Nanobody recognition of 5-carboxymethyl-2-hydroxymuconate isomerase

The target was 5-carboxymethyl-2-hydroxymuconate isomerase from Agarivorans.

Target sequence: MPHCIVEYSKDLPTTFDIEQVLLSLFEVLKDSAEFEEASIKLRAIAYPDLLSGLDEHSFVHVRLHILSGRSTAQKRALTEAMVEHLSPQLNMVKSLSAEVVDIQRESYSKRVI

Starting nanobody, numbered sequentially along the chain: QVQLQESGGGLVQAGGSLRLSCAASGSSFSLISMGWYRQAPGKQRELVAHSYFENLTLYADSVKGRFTISRDNAKNTVYLQMNSLKPEDTAVYYCNAKFVDEGGEVYDYWGQGTQVTVSS

Predicted structure:
């Protein structure tokens, strides 16, 4: 049910480790106790065609899709936690951001075997 | 408006323990996190520990396993249990609290600091 998508600029330095980023986000979501561990799904995509207002075009953006119903404070605590947990390992990245996007409960379906 | 009151600092021998506390008062906004930062002479302020949820915490690598942050949400109070203290832990410790309004604006508040001194 939580779908976490990491979008980032291609050509980041070799110190950038997307697998470690995903692992860190998994631990944040797990330790929040807001989600069933087995339901957490993370993925990442690098963007080769990009434009940024920064001198260097480096960014990492986390989009967390979760079922609706959480308060502003709960959602902000999740995004603040994600940014703060990632920041030490992403000092080579100029722009780090995270957001929560509500999934409408009435239009979400899931099947697990 | 928002006031952060730290307590529990002091002088302690290396290997000793201290417990800091910080109570937040005066806000009608929702609390999102509380934590501790420290600043040693001639250094920049650095994270020590921050709590977003009961079990979701962030620790500086230098304090992992020795320091434990905890919250009492009924009192809007955060605690820092500092064990196995080292001279390198000597600093002024500042409480931080973050609140959010209904429109999503975050307000960041700092305490006045409490001195922790660890003698060898």
């Amino acid at each position: 049910m939580p779908h976490c998508i990491v979008e980032y600029s291609k050509d980041l330095p070799t110190t950038f480790d997307i697998e470690q980023v995903l692992l860190s986000l998994f631990e944040v979501l797990k330790d929040s106790a807001e989600f069933e561990e087995a339901s957490i799904k993370l993925r990442a995509i690098a963007y080769p065609d990009l434009l940024s207002g920064l001198d260097e075009h480096s960014f990492v953006h986390v989009r967390l899709h979760i079922l609706s119903g959480r308060s502003t404070a709960q959602k902000r605590a999740l995004t603040e936690a994600m940014v703060e947990h990632l920041s030490p390992q992403l000092n080579m990245v100029k722009s780090l951001s995270a957001e929560v996007v509500d999934i409408q409960r009435e239009s979400y379906s899931k099947r697990v075997i | 408006q928002v006031q952060l009151q730290e307590s529990g600092g002091g002088l302690v021998q290396a290997g000793g323990s201290l417990r800091l506390s910080c109570a937040a008062s005066g806000s009608s906004f929702s609390l999102i996190s509380m934590g501790w930062y420290r600043q040693a002479p001639g250094k920049q302020r650095e994270l020590v520990a921050h709590s977003y949820f009961e079990n979701l915490t962030l620790y500086a690598d230098s304090v992992k396993g020795r320091f434990t942050i905890s919250r009492d949400n009924a009192k809007n109070t955060v605690y820092l249990q500092m064990n196995s203290l080292k001279p390198e832990d000597t600093a002024v410790y500042y409480c931080n609290a973050k609140f959010v309004d209904e429109g999503g604006e975050v307000y960041d508040y700092w305490g006045q600091g409490t001195q922790v001194t660890v003698s060898s």

All structures and outcomes below were computed, and none was checked by experiment.

Design 1. The predicted affinity conferred by L to S at position 31 and E to V at position 102 trailed that of the incumbent, the starting nanobody. Binder L31 in CDR1 and E102 in CDR3 had only grazed target A73 and T72, respectively. The variant could not be placed reliably, which such marginal contacts did not explain.

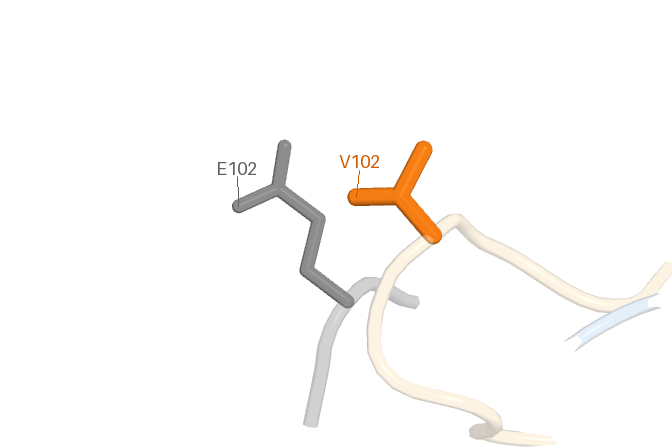
E to V at position 102, with the old side chain gray and the new one orange; no target residue, otherwise blue, is near enough to draw. In every panel, a dashed line is a polar contact in that particular model; the text follows the consensus of the predictions, so the two can differ.

Design 2. Two CDR2 substitutions, F to Y at position 53 and T to I at position 57, greatly hurt predicted binding. Binder F53 had nestled against target S32, E34, A77 and L78, while T57 made a backbone hydrogen bond to target H85. No dependable pose remained. An added hydroxyl may have suited the partly nonpolar site poorly, though neither substitution was tested alone.

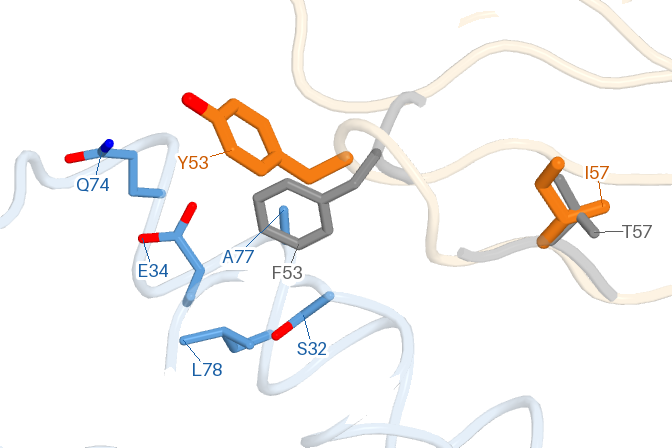
F to Y at position 53 and T to I at position 57, laid onto the earlier pose, with target S32, E34, Q74, A77 and L78.

Design 3. The binder bearing D to Q at position 101 was predicted to engage the target far less tightly than the incumbent did. This CDR3 aspartate had merely brushed target T72, yet the variant's placement was uncertain. The contacts did not explain the loss; the aspartate may have helped shape its own loop.

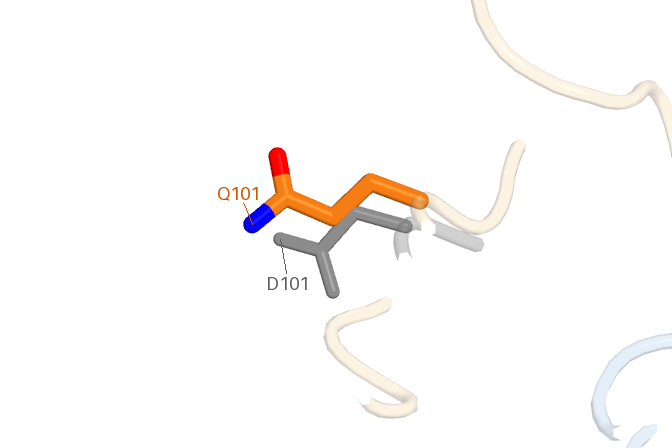
D to Q at position 101, with no target residue near enough to draw.

Design 4. The verdict on L to M at position 56 was much poorer predicted binding. Binder L56 in CDR2 had rested among target V28, D31, S32, A81 and H85, whereas methionine gave no trustworthy pose. Both side chains are hydrophobic, so the site probably favored leucine's compact, branched shape over a longer, more flexible chain.

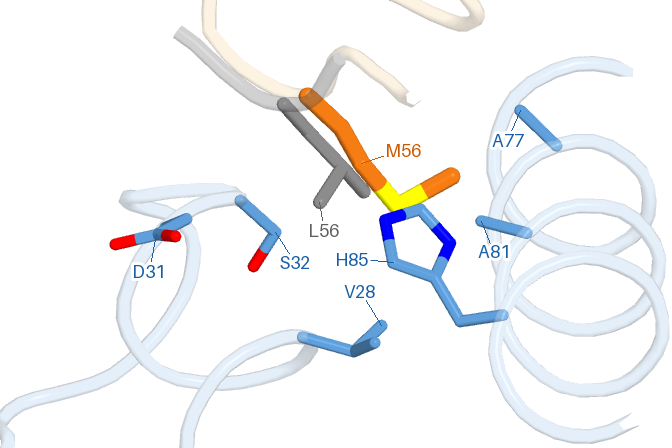
L to M at position 56, laid onto the earlier pose, with target V28, D31, S32, A77, A81 and H85.

Design 5. The predicted affinity conferred by L to Y at position 58 far exceeded that of the incumbent. Like the leucine, this CDR2 tyrosine lay against target E84 and H85, and binder H50 now also touched E84 and hydrogen-bonded to it. The broad ring may have covered this stretch of helix better and helped seat H50. This design became the incumbent.

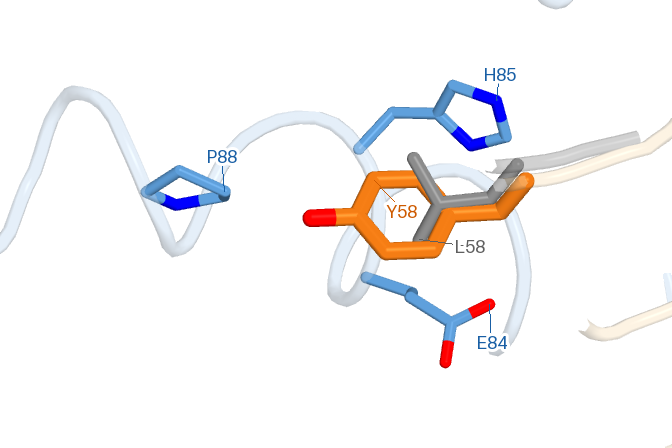
L to Y at position 58, with target E84, H85 and P88.

Design 6. Substituting S to N at position 30 helped predicted binding. The CDR1 serine had scarcely reached target A73, but asparagine settled against it. The larger side chain plausibly closed a gap at the edge of the interface, and it was carried forward.

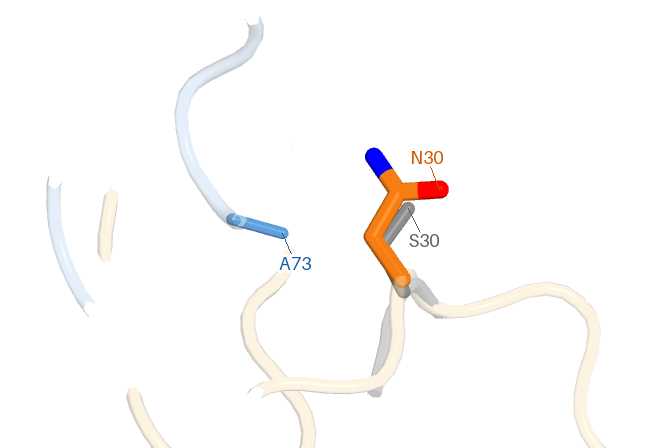
S to N at position 30, with target A73.

Design 7. The binder bearing I to L at position 32, F to I at position 53 and Y to F at position 58 was predicted to engage the target far less tightly than the incumbent did. Binder I32 had leaned on target R76 and A77, F53 on S32, E34, Q74, A77 and L78, and Y58 on E84, H85 and P88. No reliable pose survived. All three replacements were hydrophobic, suggesting that shape or the tyrosine hydroxyl mattered, but their effects could not be separated.

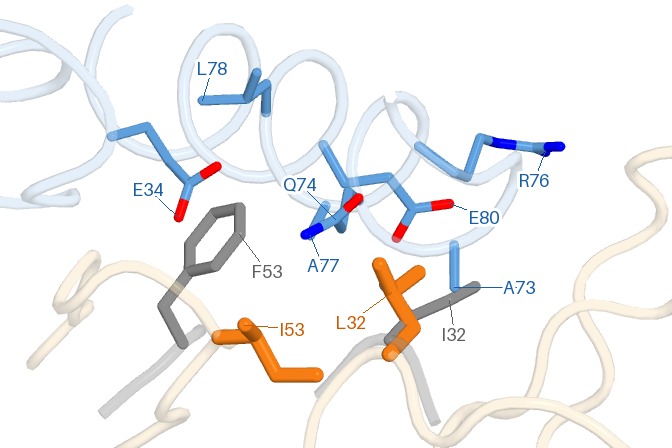
F to I at position 53 and I to L at position 32, laid onto the earlier pose, with target E34, A73, Q74, R76, A77, L78 and E80.

Design 8. The result of L to I at position 31 was essentially unchanged predicted binding. Either isomer only skimmed target A73, consistent with a peripheral position. Binder Y58 lost touch with target P88 at no evident cost. The incumbent was retained.

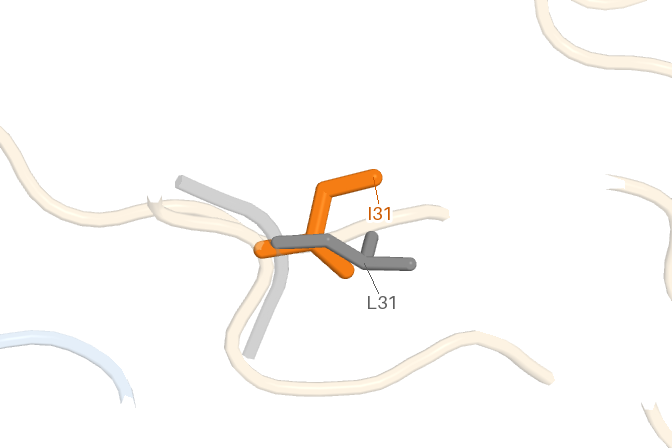
L to I at position 31, with no target residue near enough to draw.

Design 9. The predicted affinity conferred by L to I at position 31 and N to R at position 55 trailed far behind the incumbent's. Binder N55 in CDR2 had grazed target D31; arginine formed a salt bridge with it, but the pose shifted. Binder L56 gained contact with target E27, while I31 and N30 left target A73, I32 left R76, and H50 lost its hydrogen bond to E84. Since I31 alone had been neutral, the arginine was the likely cause.

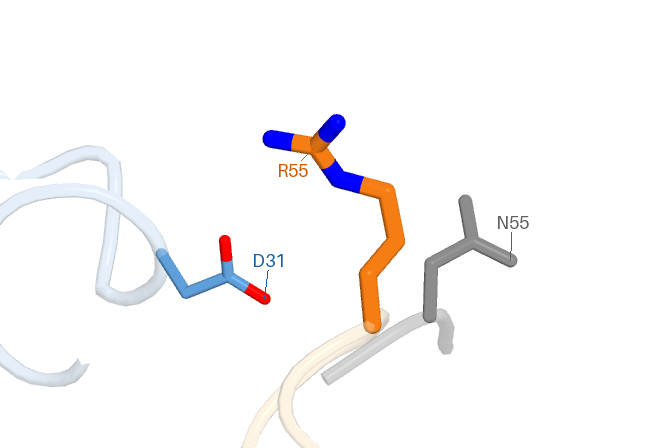
N to R at position 55, with the old binder laid onto the new pose and target D31 drawn.

Design 10. Combining N to D at position 30 with T to W at position 57 greatly hurt predicted binding. Binder D30 still lay against target A73, and W57 kept the backbone hydrogen bond to target H85, so the contacts offered no explanation. Either the new charge or the bulky ring might have been responsible.

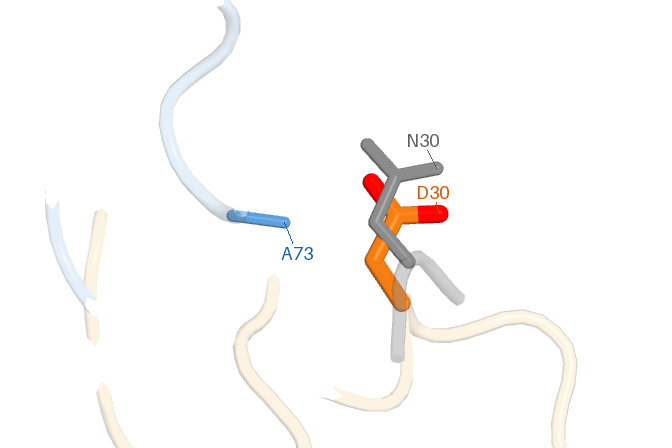
N to D at position 30, with target A73.

Design 11. The binder bearing S to I at position 28, L to I at position 31 and S to R at position 33 was predicted to engage the target more tightly than the incumbent did. Within CDR1, position 28 still made no lasting contact and position 31 still brushed target A73, but R33 formed a salt bridge with target E80, where serine had had no steady partner. Binder K98 also paired with E80, and I32 reached A73. Binder Y52, Y58 and G104 lost contacts with target E84, P88 and R76, respectively. Charge pairing was a plausible source of the gain, although R33 was not tested alone. All three substitutions were carried forward.

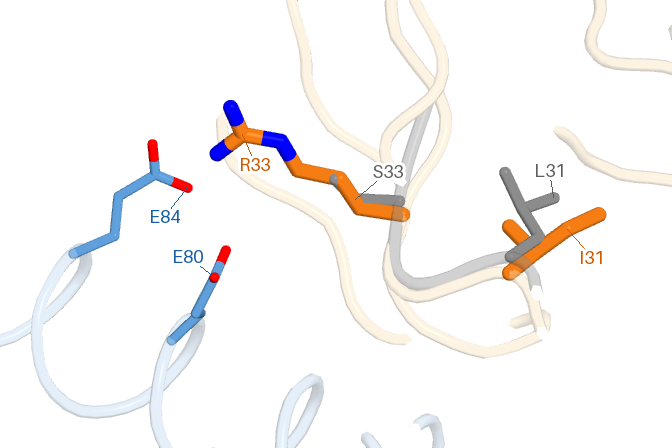
S to R at position 33 and L to I at position 31, with target E80 and E84.

Design 12. The verdict on N to R at position 55 alone was much poorer predicted binding. Asparagine had lightly touched target D31 and A33; arginine made a backbone hydrogen bond to D31, and the pose shifted. Binder I32 slid from target A73 and R76 to E80 and A81, while R33 exchanged E80 for E84. The longer side chain apparently drew the binder into a less favorable register along the helix.

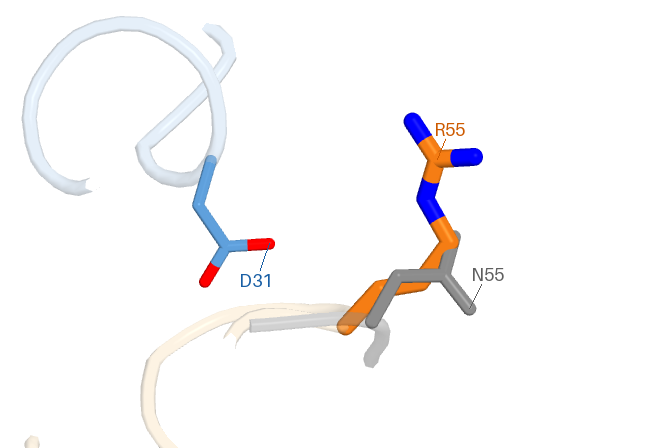
N to R at position 55, with the old binder laid onto the new pose and target D31 drawn.

Design 13. The predicted affinity conferred by K to R at position 98 and Y to V at position 107 exceeded that of the incumbent. In CDR3, R98 kept the lysine's salt bridge with target E80, despite approaching the similarly charged target R76. Neither residue at position 107 contacted the target consistently. Arginine's broad charged group may have suited E80 better, or valine may have acted through the loop. Both were carried forward.

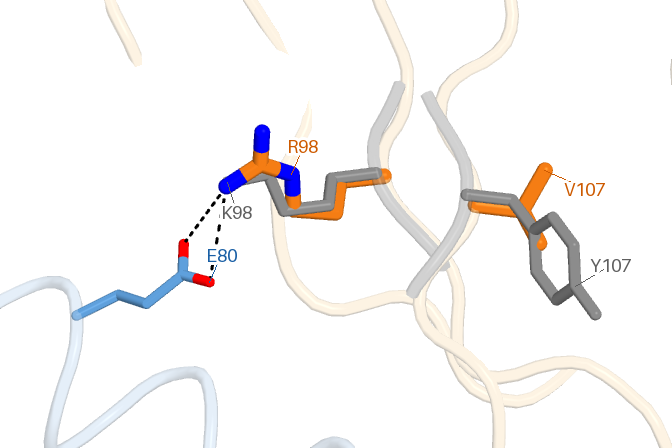
K to R at position 98 and Y to V at position 107, with target E80.

Design 14. Pairing Y to R at position 52 with F to Y at position 53 greatly hurt predicted binding. Binder Y52 in CDR2 had covered target A77, E80 and A81 and hydrogen-bonded to E84, with F53 filling the adjoining site around L78. The variant had no dependable pose. Despite the nearby glutamates, arginine may have been a poor replacement for a ring lying over alanines, though Y53 had also featured in the loss in design 2.

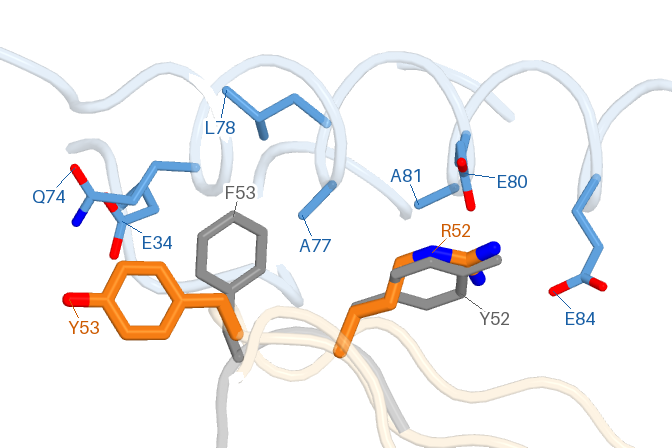
Y to R at position 52 and F to Y at position 53, laid onto the earlier pose, with target E34, Q74, A77, L78, E80, A81 and E84.

Design 15. The binder bearing I to T at position 31, N to Q at position 55 and R to K at position 98 was predicted to engage the target far less tightly than the incumbent did. Binder T31 lost the faint contact with target A73, Q55 made a backbone hydrogen bond to target D31, and K98 paired with E84 instead of E80. Binder I32 and R33 slid as in design 12. That resemblance pointed toward position 55 without isolating it.

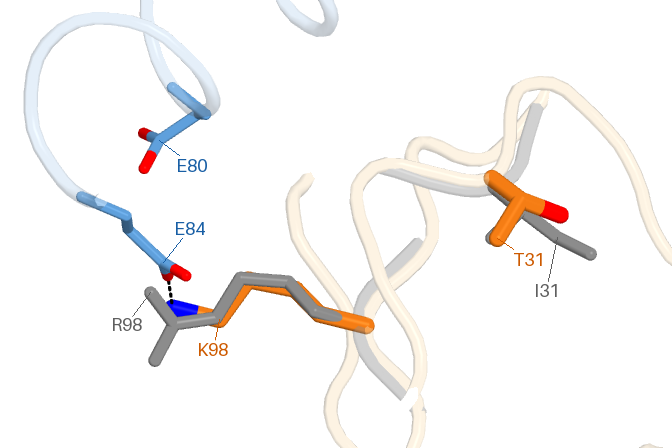
R to K at position 98 and I to T at position 31, with the old binder laid onto the new pose and target E80 and E84 drawn.

Design 16. The result of Y to S at position 52 was much poorer predicted binding, and the binder could not be placed reliably. Serine retained a hydroxyl but presumably could neither cover target A77, E80 and A81 nor reach E84 as tyrosine had.

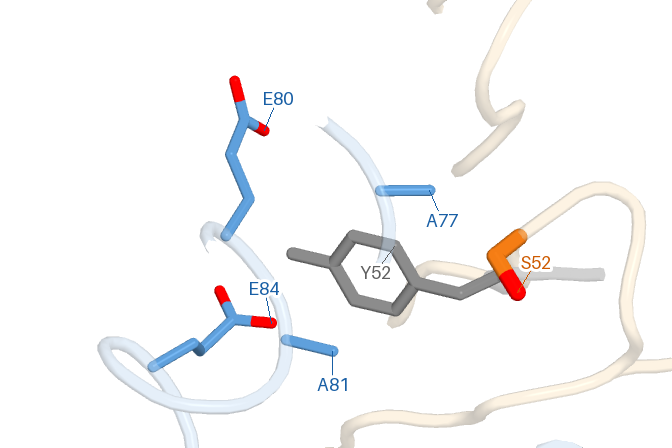
Y to S at position 52, laid onto the earlier pose, with target A77, E80, A81 and E84.

Design 17. The predicted affinity conferred by Y to W at position 52, N to H at position 55 and R to H at position 98 trailed far behind the incumbent's. In a shifted pose, binder W52 lay on target A81, E84 and H85, without tyrosine's hydrogen bond. Binder H55 made a backbone hydrogen bond to target D31, and H98 hydrogen-bonded to E84 in place of the E80 salt bridge. Binder R33 also left E80, and I32 slid again. The displacement seen with other replacements of N55 had recurred, though any of the three substitutions could have contributed.

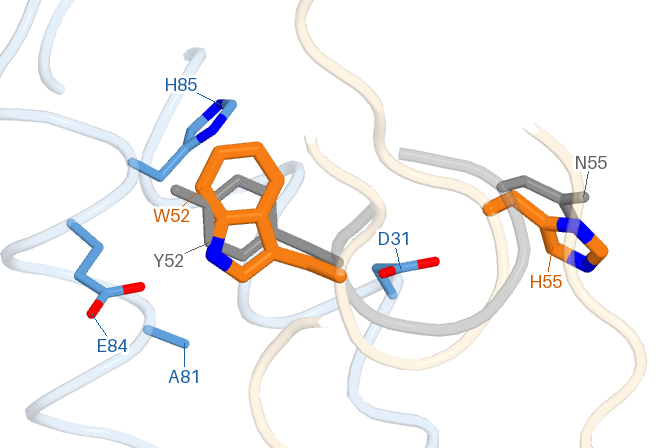
Y to W at position 52 and N to H at position 55, with the old binder laid onto the new pose and target D31, A81, E84 and H85 drawn.

Design 13 was the best overall, with a confidently modelled interface and far better predicted binding than the starting nanobody. It carried the substitutions I28, N30, I31, R33, Y58, R98 and V107.

Final sequence: QVQLQESGGGLVQAGGSLRLSCAASGSIFNIIRMGWYRQAPGKQRELVAHSYFENLTYYADSVKGRFTISRDNAKNTVYLQMNSLKPEDTAVYYCNARFVDEGGEVVDYWGQGTQVTVSS

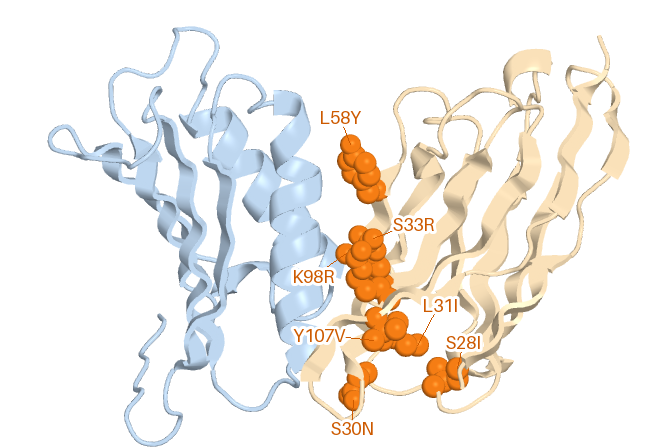
The final complex, with the target pale blue, the binder pale orange and side chains that differ from the start as orange spheres.

The predictions favored a binder that covered the target's helical face from T72 to H85, and the neighboring patch from V28 to E34, with closely fitting side chains. CDR2 supplied much of this fit: tyrosine at 52 over target A77 and A81, phenylalanine at 53 beside L78, leucine at 56 against V28, and tyrosine at 58 on E84 and H85. Binder I32 and V100 added nonpolar contact around target A73. Among polar contacts, the models favored arginines at binder positions 33 and 98 facing target E80, hydrogen bonds from H50 and Y52 to E84, and a backbone hydrogen bond from position 57 to H85.

The predictions disfavored shrinking binder Y52, exchanging L56 for methionine, and replacing D101 with glutamine despite its slight contact. Every design that altered F53 or T57 also fared badly, though always alongside other substitutions. Position 55 was best left as asparagine: each larger residue tried there gained a bond to target D31, but in a displaced pose with much weaker predicted binding.